The target was immunity protein 50 of a polymorphic toxin system from Saccharothrix saharensis, or possibly one domain of it. The binder was a nanobody, and both chains are numbered sequentially.

Target sequence: MTVLADFEVIVKGFVDIGDGAHEFSVDFDTSGVYSGKPAVIALRVRGLTALSEYDPEILINDQYIGRITATHWSDPKLQAEAANHWYSQHTAFAGHLLNNGKNTFRVRALKLKDPKPGNEYDNFAISSVVCFYHQEK

Starting nanobody: QVKLEESGGGLVQAGRSLRLSCAASEHLDDFSYVGWFRQAPGKERESVAVIYWSVDVLSYADSVKGRFTISRDNAKKTLYLQMNSLKPEDTAVYYCAAKKFFGSKPVSWGQGTQVTVSS

Co-folded model of the target and the binder:
């Protein structure tokens, strides 16, 4: 048995999430999945400004795997500037959560504590979403 | 600020169909996404069907998959929602919406059109 690393590009472009469409989902395929090793979702994120308790949720096949966590600064000026940059992150998860065949990648924004019209969710974008996983050959 | 105007709502019996239209003042592919949302009395507004241009993804709420189809006519700057096999739980005000890329700019909303499905 040979175990190899492979990847699937889930999102090439940019997806805005927050007020309005506060959830995004898309399907992607994997084959030959070796469930004995972790998988990883890597992504880029821009625009998160709310407290970390509102960090968006990431799900694979309806299973929560973690949050989108961006750099947060205590200084409001630094936080506002940081929100204008793209940041990379990685979220590891159990390889058995992947199907051989179709999977669903989902991001869910959380409603703010004191929602107001036009500011009910933290507004952000994601890009360059890639699933790294192991294959059994 | 893009102007969005919905039309095509009305009273319809369960099992029948309606087609909603949304006329936009700008080209639809200038947005990060365009889509249809709905709000039933006493409920939060929910996404129904959304087109994400950058990734060419159509996203549907689970409750409408297989029954509703979002489409567009870019030349006419018009977004459509074909609603088949309507159920009483589809009764809501339906809103067209659009979001510009990467910004603090708010989601632009239409005025809404009422869809009422009688049993």
């Amino acid at each position: 048995m040979t175990v190899l690393a492979d990847f699937e590009v889930i999102v090439k472009g940019f997806v805005d999430i927050g007020d309005g469409a506060h959830e995004f989902s898309v399907d992607f395929d994997t084959s030959g999945v070796y469930s004995g090793k972790p998988a990883v979702i890597a992504l880029r994120v821009r625009g998160l400004t709310a407290l970390s308790e509102y960090d968006p949720e990431i799900l694979i096949n309806d299973q929560y795997i973690g949050r989108i966590t961006a750099t947060h600064w205590s200084d409001p000026k630094l936080q506002a500037e940081a929100a204008n940059h793209w940041y990379s992150q990685h979220t590891a998860f159990a390889g058995h959560l992947l199907n051989n065949g179709k999977n669903t990648f989902r991001v869910r924004a959380l409603k703010l504590k004191d929602p107001k019209p036009g500011n009910e969710y933290d507004n952000f974008a994601i890009s360059s979403v890639v699933c790294f996983y192991h294959q059994e050959k | 600020q893009v102007k969005l105007e919905e039309s095509g709502g009305g009273l319809v019996q369960a099992g029948r169909s309606l087609r909603l239209s949304c006329a936009a003042s700008e080209h639809l592919d200038d947005f990060s996404y365009v889509g249809w949302f709905r709000q039933a009395p006493g409920k939060e507004r929910e996404s129904v069907a959304v087109i994400y241009w950058s990734v060419d993804v159509l996203s549907y709420a689970d409750s409408v998959k297989g029954r509703f189809t979002i489409s567009r006519d870019n030349a006419k700057k018009t977004l459509y929602l074909q609603m088949n096999s309507l159920k009483p739980e589809d009764t809501a005000v339906y809103y067209c919406a659009a979001k510009k890329f990467f910004g603090s700019k708010p989601v632009s909303w239409g005025q809404g059109t009422q869809v009422t499905v009688s049993s």

The site lay along target strands bearing F14, V15, D16 and F24, bordered by the D19–G20–A21 loop and a patch around R46 and F124. All structures and outcomes here were computed, so every effect on binding is a prediction. Each trial modified the working design, the best so far, and was compared with it.

## Trial 1

With Y33S+S54G+K99E+V107M, the binder's predicted hold on the target loosened greatly. The variant could not be placed reliably. Binder Y33 had hydrogen-bonded to the backbone of target D19 and A21, and binder S54 to that of F14, while binder K99 and V107 had rested on target D16 and D19, respectively. Shortening two hydrogen-bonding side chains and putting an acid beside D16 were all plausible liabilities.

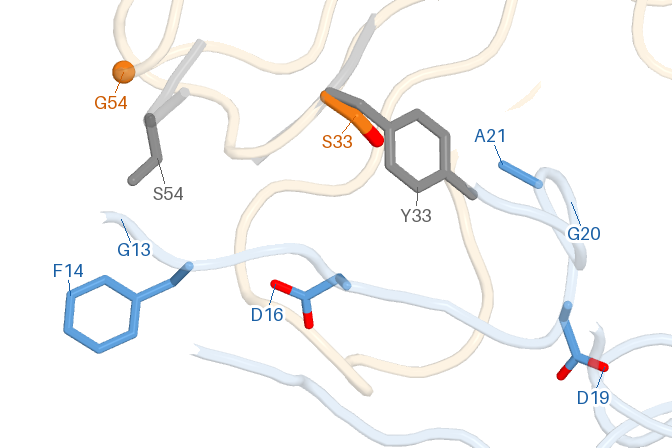
S54G and Y33S laid onto the earlier pose near target F14, D19 and A21, with old side chains gray, new ones orange and target residues blue. Throughout, dashed lines are the polar contacts of just the one model drawn; the text follows the consensus of the predictions, so the two can differ.

## Trial 2

The expected effect of Y33I+K100H on affinity was strongly detrimental. No dependable binding arrangement emerged. Binder K100 had only grazed target D16, so suspicion fell more on position 33 in CDR1, where isoleucine offered neither a flat ring against target A21 nor a hydrogen-bonding group.

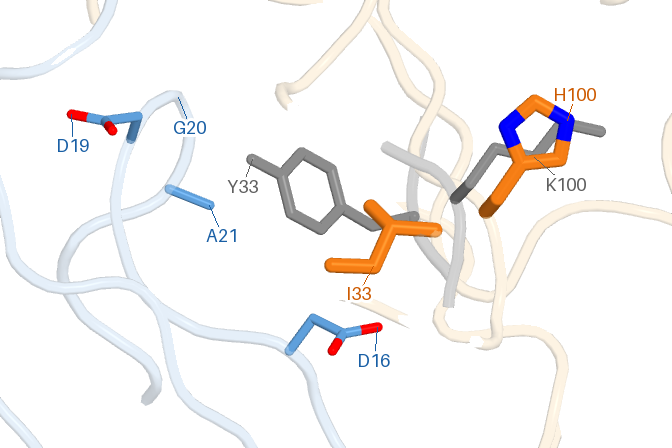
Y33I and K100H with target D16, D19, G20 and A21.

## Trial 3

Predicted binding after Y33W+S54D+K100R+F102G was about unchanged, and the starting design was kept. Binder W33 gave up tyrosine's hydrogen bonds but lay against both target G20 and A21, small residues that leave room for a broad ring. Binder D54 kept the hydrogen bond to the backbone of target F14, R100 stayed peripheral, and G102 lost phenylalanine's packing.

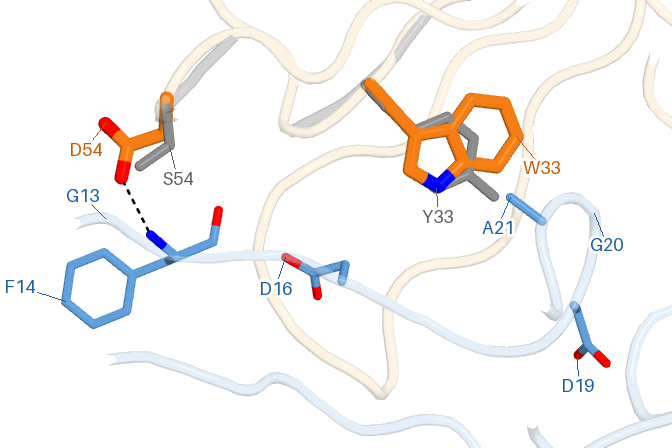
Y33W and S54D with target G13, F14, G20 and A21.

## Trial 4

S54D+F102G yielded a binder predicted to grip about as firmly as the working design, which stayed in place. In CDR3, F102 had packed against target F14, R46 and W86; glycine retained only the backbone hydrogen bond to target D16. Either the ring contributed little or binder D54 offset its loss. The similar result in trial 3 suggested that Y33W+K100R had been roughly neutral as a pair.

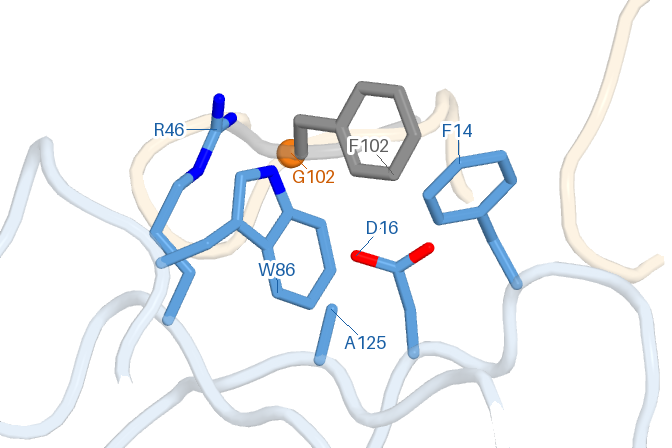
F102G with target F14, D16, R46 and W86.

## Trial 5

With S32P+F101I, the modelled hold weakened sharply. The binder's position on the target became uncertain. Binder S32 had hydrogen-bonded to target D16, whereas F101 had only brushed target F14 and D16. Proline lacks both a hydroxyl and a backbone NH and can distort a loop, making it the likelier culprit.

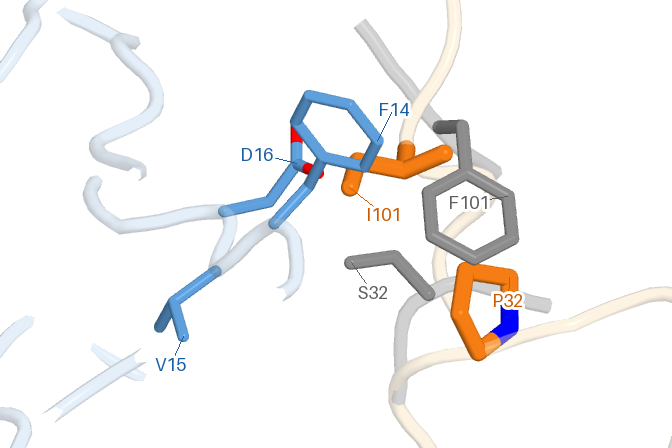
S32P and F101I laid onto the earlier pose near target F14, V15 and D16.

## Trial 6

The predicted effect of Y52F+G103F on affinity was detrimental. Binder F52 in CDR2 kept tyrosine's packing on target V15 and F24 and added A21. Binder F103 reached target R46, G47, N123 and F124, which glycine had not. However, binder S54, F102 and V107 lost packing on target F14, W86 and D19, respectively, so the bulky new ring may have unsettled other contacts.

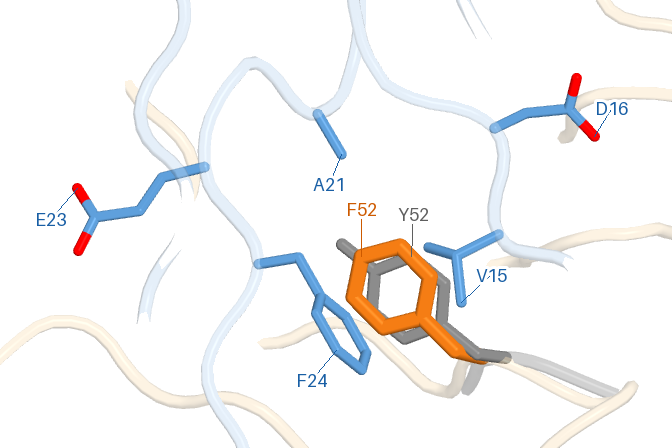
Y52F with target V15, A21 and F24.

## Trial 7

Computed binding after S32K+V55I was much reduced. No trustworthy complex was found. Lysine might seem a natural partner for target D16, but it may have been too long to replace the close hydrogen bond from binder S32. Isoleucine also added bulk where binder V55 had already touched target G13 and V15.

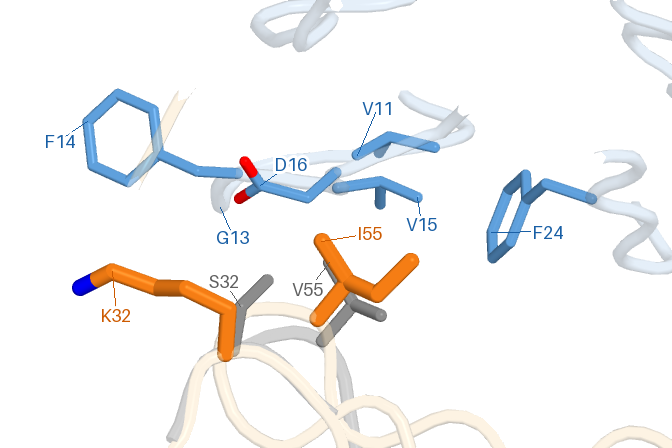
V55I and S32K laid onto the earlier pose near target G13, V15 and D16.

## Trial 8

S54D+F102G+G103V+S104R yielded a binder expected to grip more firmly, and it became the working design. Binder D54 kept the hydrogen bond to target F14, while G102 scarcely met target D16. Binder V103 packed against target G47, N123, F124 and A125, and R104 hydrogen-bonded to the backbone of G47, where serine had made no lasting contact.

Because S54D+F102G alone had been neutral, the gain pointed to G103V+S104R, at least in this background. Removing the ring at 102 may have left room for valine.

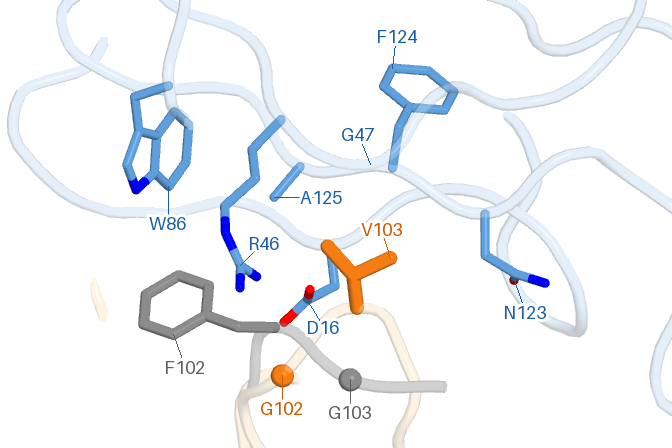
G103V and F102G with target D16, G47, N123, F124 and A125.

## Trial 9

With S32R+Y33F+S59R+G102Y, the predicted hold became far looser. The variant had no reliable placement. It lacked the hydroxyls that binder S32 and Y33 had offered to target D16 and the D19–A21 backbone. It also added bulk at binder positions 59 and 102, which had lightly touched target S25 and D16. No single cause could be separated.

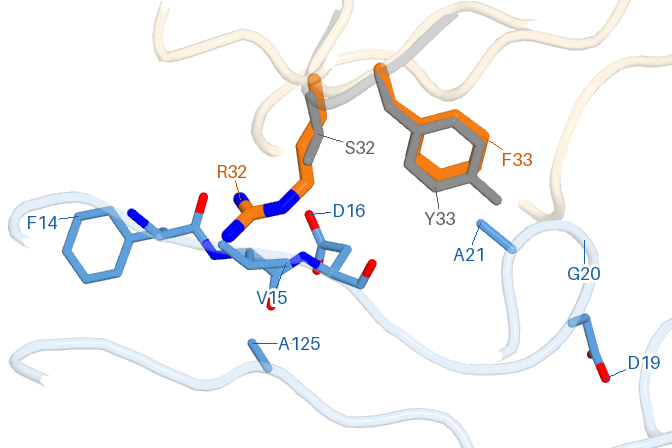
S32R and Y33F laid onto the earlier pose near target D16, D19 and A21.

## Trial 10

The expected effect of Y33W+V55A+V57I+F101L on affinity was beneficial, and these changes were carried forward. Binder W33 again traded hydrogen bonds for packing across target G20 and A21. Binder A55 kept target G13 but released V15 and F24, while I57 added target V11 to valine's contacts with F24 and V26. Binder L101 remained marginal.

Binder S59 also gained a hydrogen bond to the backbone of target S25, though binder Y52 lost one to target E23, and binder D62 approached the like-charged target D62. CDR2 may have settled better against the hydrophobic strand surface, but no change was isolated.

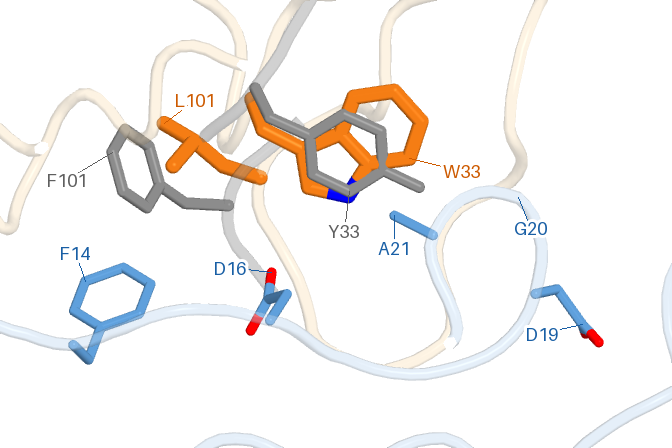
Y33W and F101L with target F14, G20 and A21.

## Trial 11

Predicted binding after W33R+A55S+L101R+V103T fell steeply. Binder R33 formed a salt bridge with target D16 and hydrogen bonds to the backbone of D16 and D19, but left G20. Binder S55 hydrogen-bonded to the backbone of target F14, R101 found no steady partner, and T103 kept target F124 but lost N123. The new polar bonds, which cost the groups involved their contact with water, apparently did not repay the lost packing.

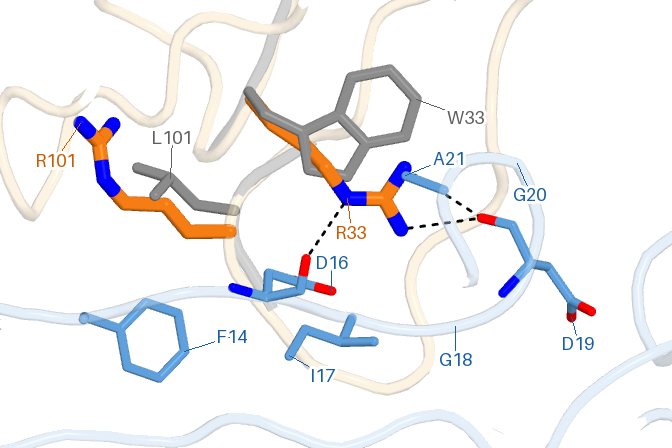
W33R and L101R with target F14, D16, D19, G20 and A21.

## Trial 12

I57Y+R104Q yielded a binder predicted to grip far less firmly than the working design. Binder Y57 kept target F24 and V26 and hydrogen-bonded to the backbone of S25, but lost V11, while binder S59 lost its own bond to S25. Binder Q104 failed to keep arginine's bond to target G47. Both changes removed contacts gained earlier, so either could have been responsible.

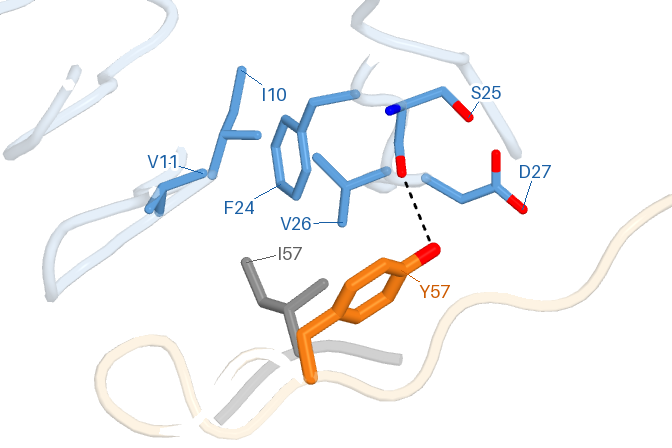
I57Y with target V11, F24, S25 and V26.

## Trial 13

With Y52V+D54Y+S59E+K99R, the computed hold slackened greatly. How the variant sat on the target was unresolved. Valine removed the binder's ring from target V15 and F24, and larger side chains replaced binder D54 and S59, which had bonded to the backbone of target F14 and S25. Arginine preserved the charge of binder K99, then salt-bridged to target D16, so the CDR2 changes seemed the likelier cause.

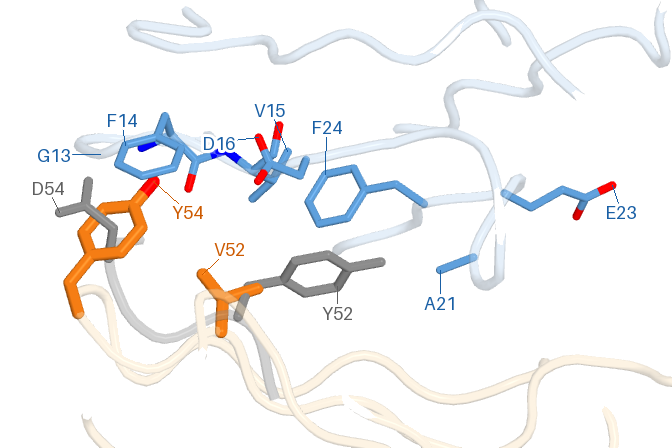
D54Y and Y52V laid onto the earlier pose near target F14, V15 and F24.

## Trial 14

The predicted effect of W53I+K105S on affinity was beneficial, and this variant became the working design. Neither binder position, one in CDR2 and one in CDR3, touched the target consistently before or after, so the contacts did not explain the gain. An indirect effect on loop shape was possible.

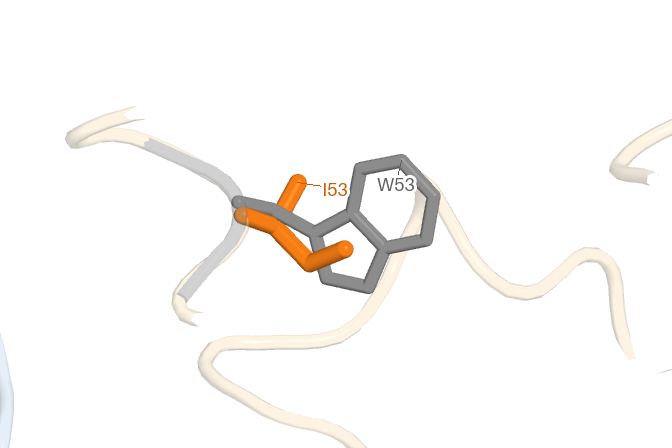
W53I, with no target residue close enough to be drawn.

## Trial 15

Modelled binding after Y52R+A55H+G102N+V103Y dropped sharply. Binder R52 hydrogen-bonded to the backbone of target D16, A21 and E23 but lost V15. Binder H55 reached target V15 and the backbone of F14, as binder D54 lost its contacts with F14. Binder N102 stayed marginal, while Y103 reached target R46, G47 and A83 but left N123. As in trial 6, larger side chains may have made contacts at the expense of the overall fit.

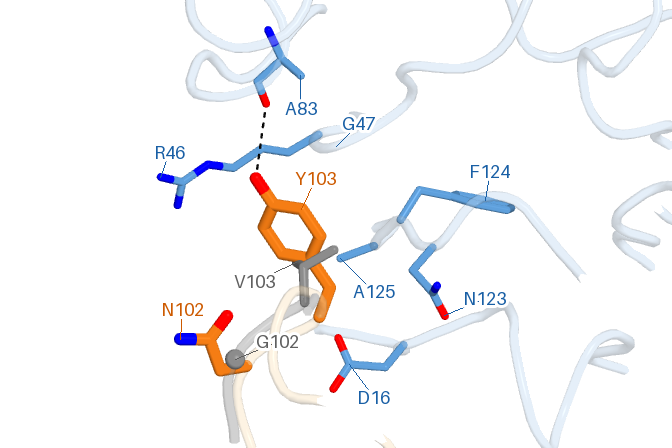
V103Y and G102N with target D16, R46, G47, A83 and F124.

## Trial 16

With S32D+S59K+L101N+V103P, the expected hold loosened greatly. Binder D32 replaced a hydrogen bond to target D16 with a probably repulsive pairing of acids. Binder K59 packed on target F24 and S25 but lost serine's hydrogen bonds, N101 made no stable contact, and P103 added target D16 and A125. Salt bridges from the binder's framework to target K111 and R106 also disappeared.

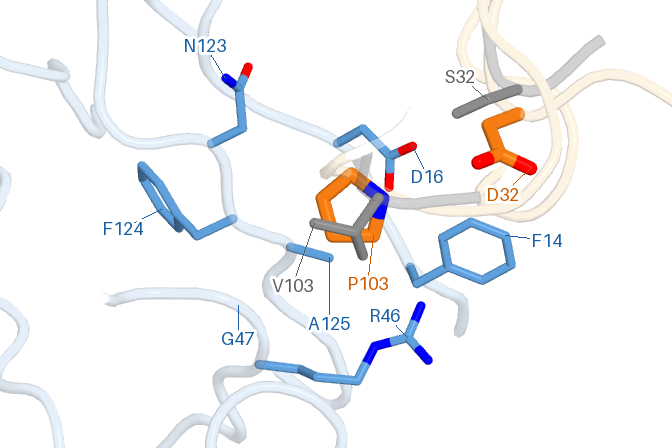
V103P and S32D with target F14, D16, N123 and F124.

## What the predictions favor

The best design came from trial 14 and carried Y33W+W53I+S54D+V55A+V57I+F101L+F102G+G103V+S104R+K105S. It was predicted to bind far better than the start, with a confidently modelled interface.

Final nanobody: QVKLEESGGGLVQAGRSLRLSCAASEHLDDFSWVGWFRQAPGKERESVAVIYIDADILSYADSVKGRFTISRDNAKKTLYLQMNSLKPEDTAVYYCAAKKLGVRSPVSWGQGTQVTVSS

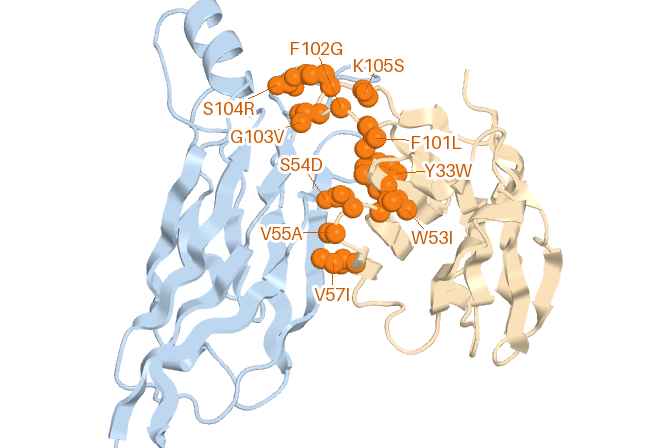
The final complex, with the target pale blue, the binder pale orange and side chains that differ from the start shown as orange spheres.

Since changes came in groups, preferences at single positions remain inferences. The predictions favor serine at binder position 32 and lysine at 99 beside target D16, and a large aromatic at 33, tryptophan or tyrosine, against the G20–A21 loop. Framework F37 and W109 also covered that loop, while binder E44, D62 and K65 formed salt bridges with target K111, R106 and D27.

Along the target strands, they favor binder Y52 on V15 and F24, a small nonpolar residue at 55 against G13, and isoleucine at 57 across V11, F24 and V26. Short polar side chains at binder positions 54 and 59 suit the backbone of target F14 and S25. In CDR3, they favor valine at 103 against target N123 and F124, accompanied by glycine at 102 and arginine at 104 reaching target G47.

They argue against replacing binder S32, placing acids beside target D16, putting aromatic rings at binder position 103, or trading the rings at 33 and 52 for arginine, even when such changes add contacts.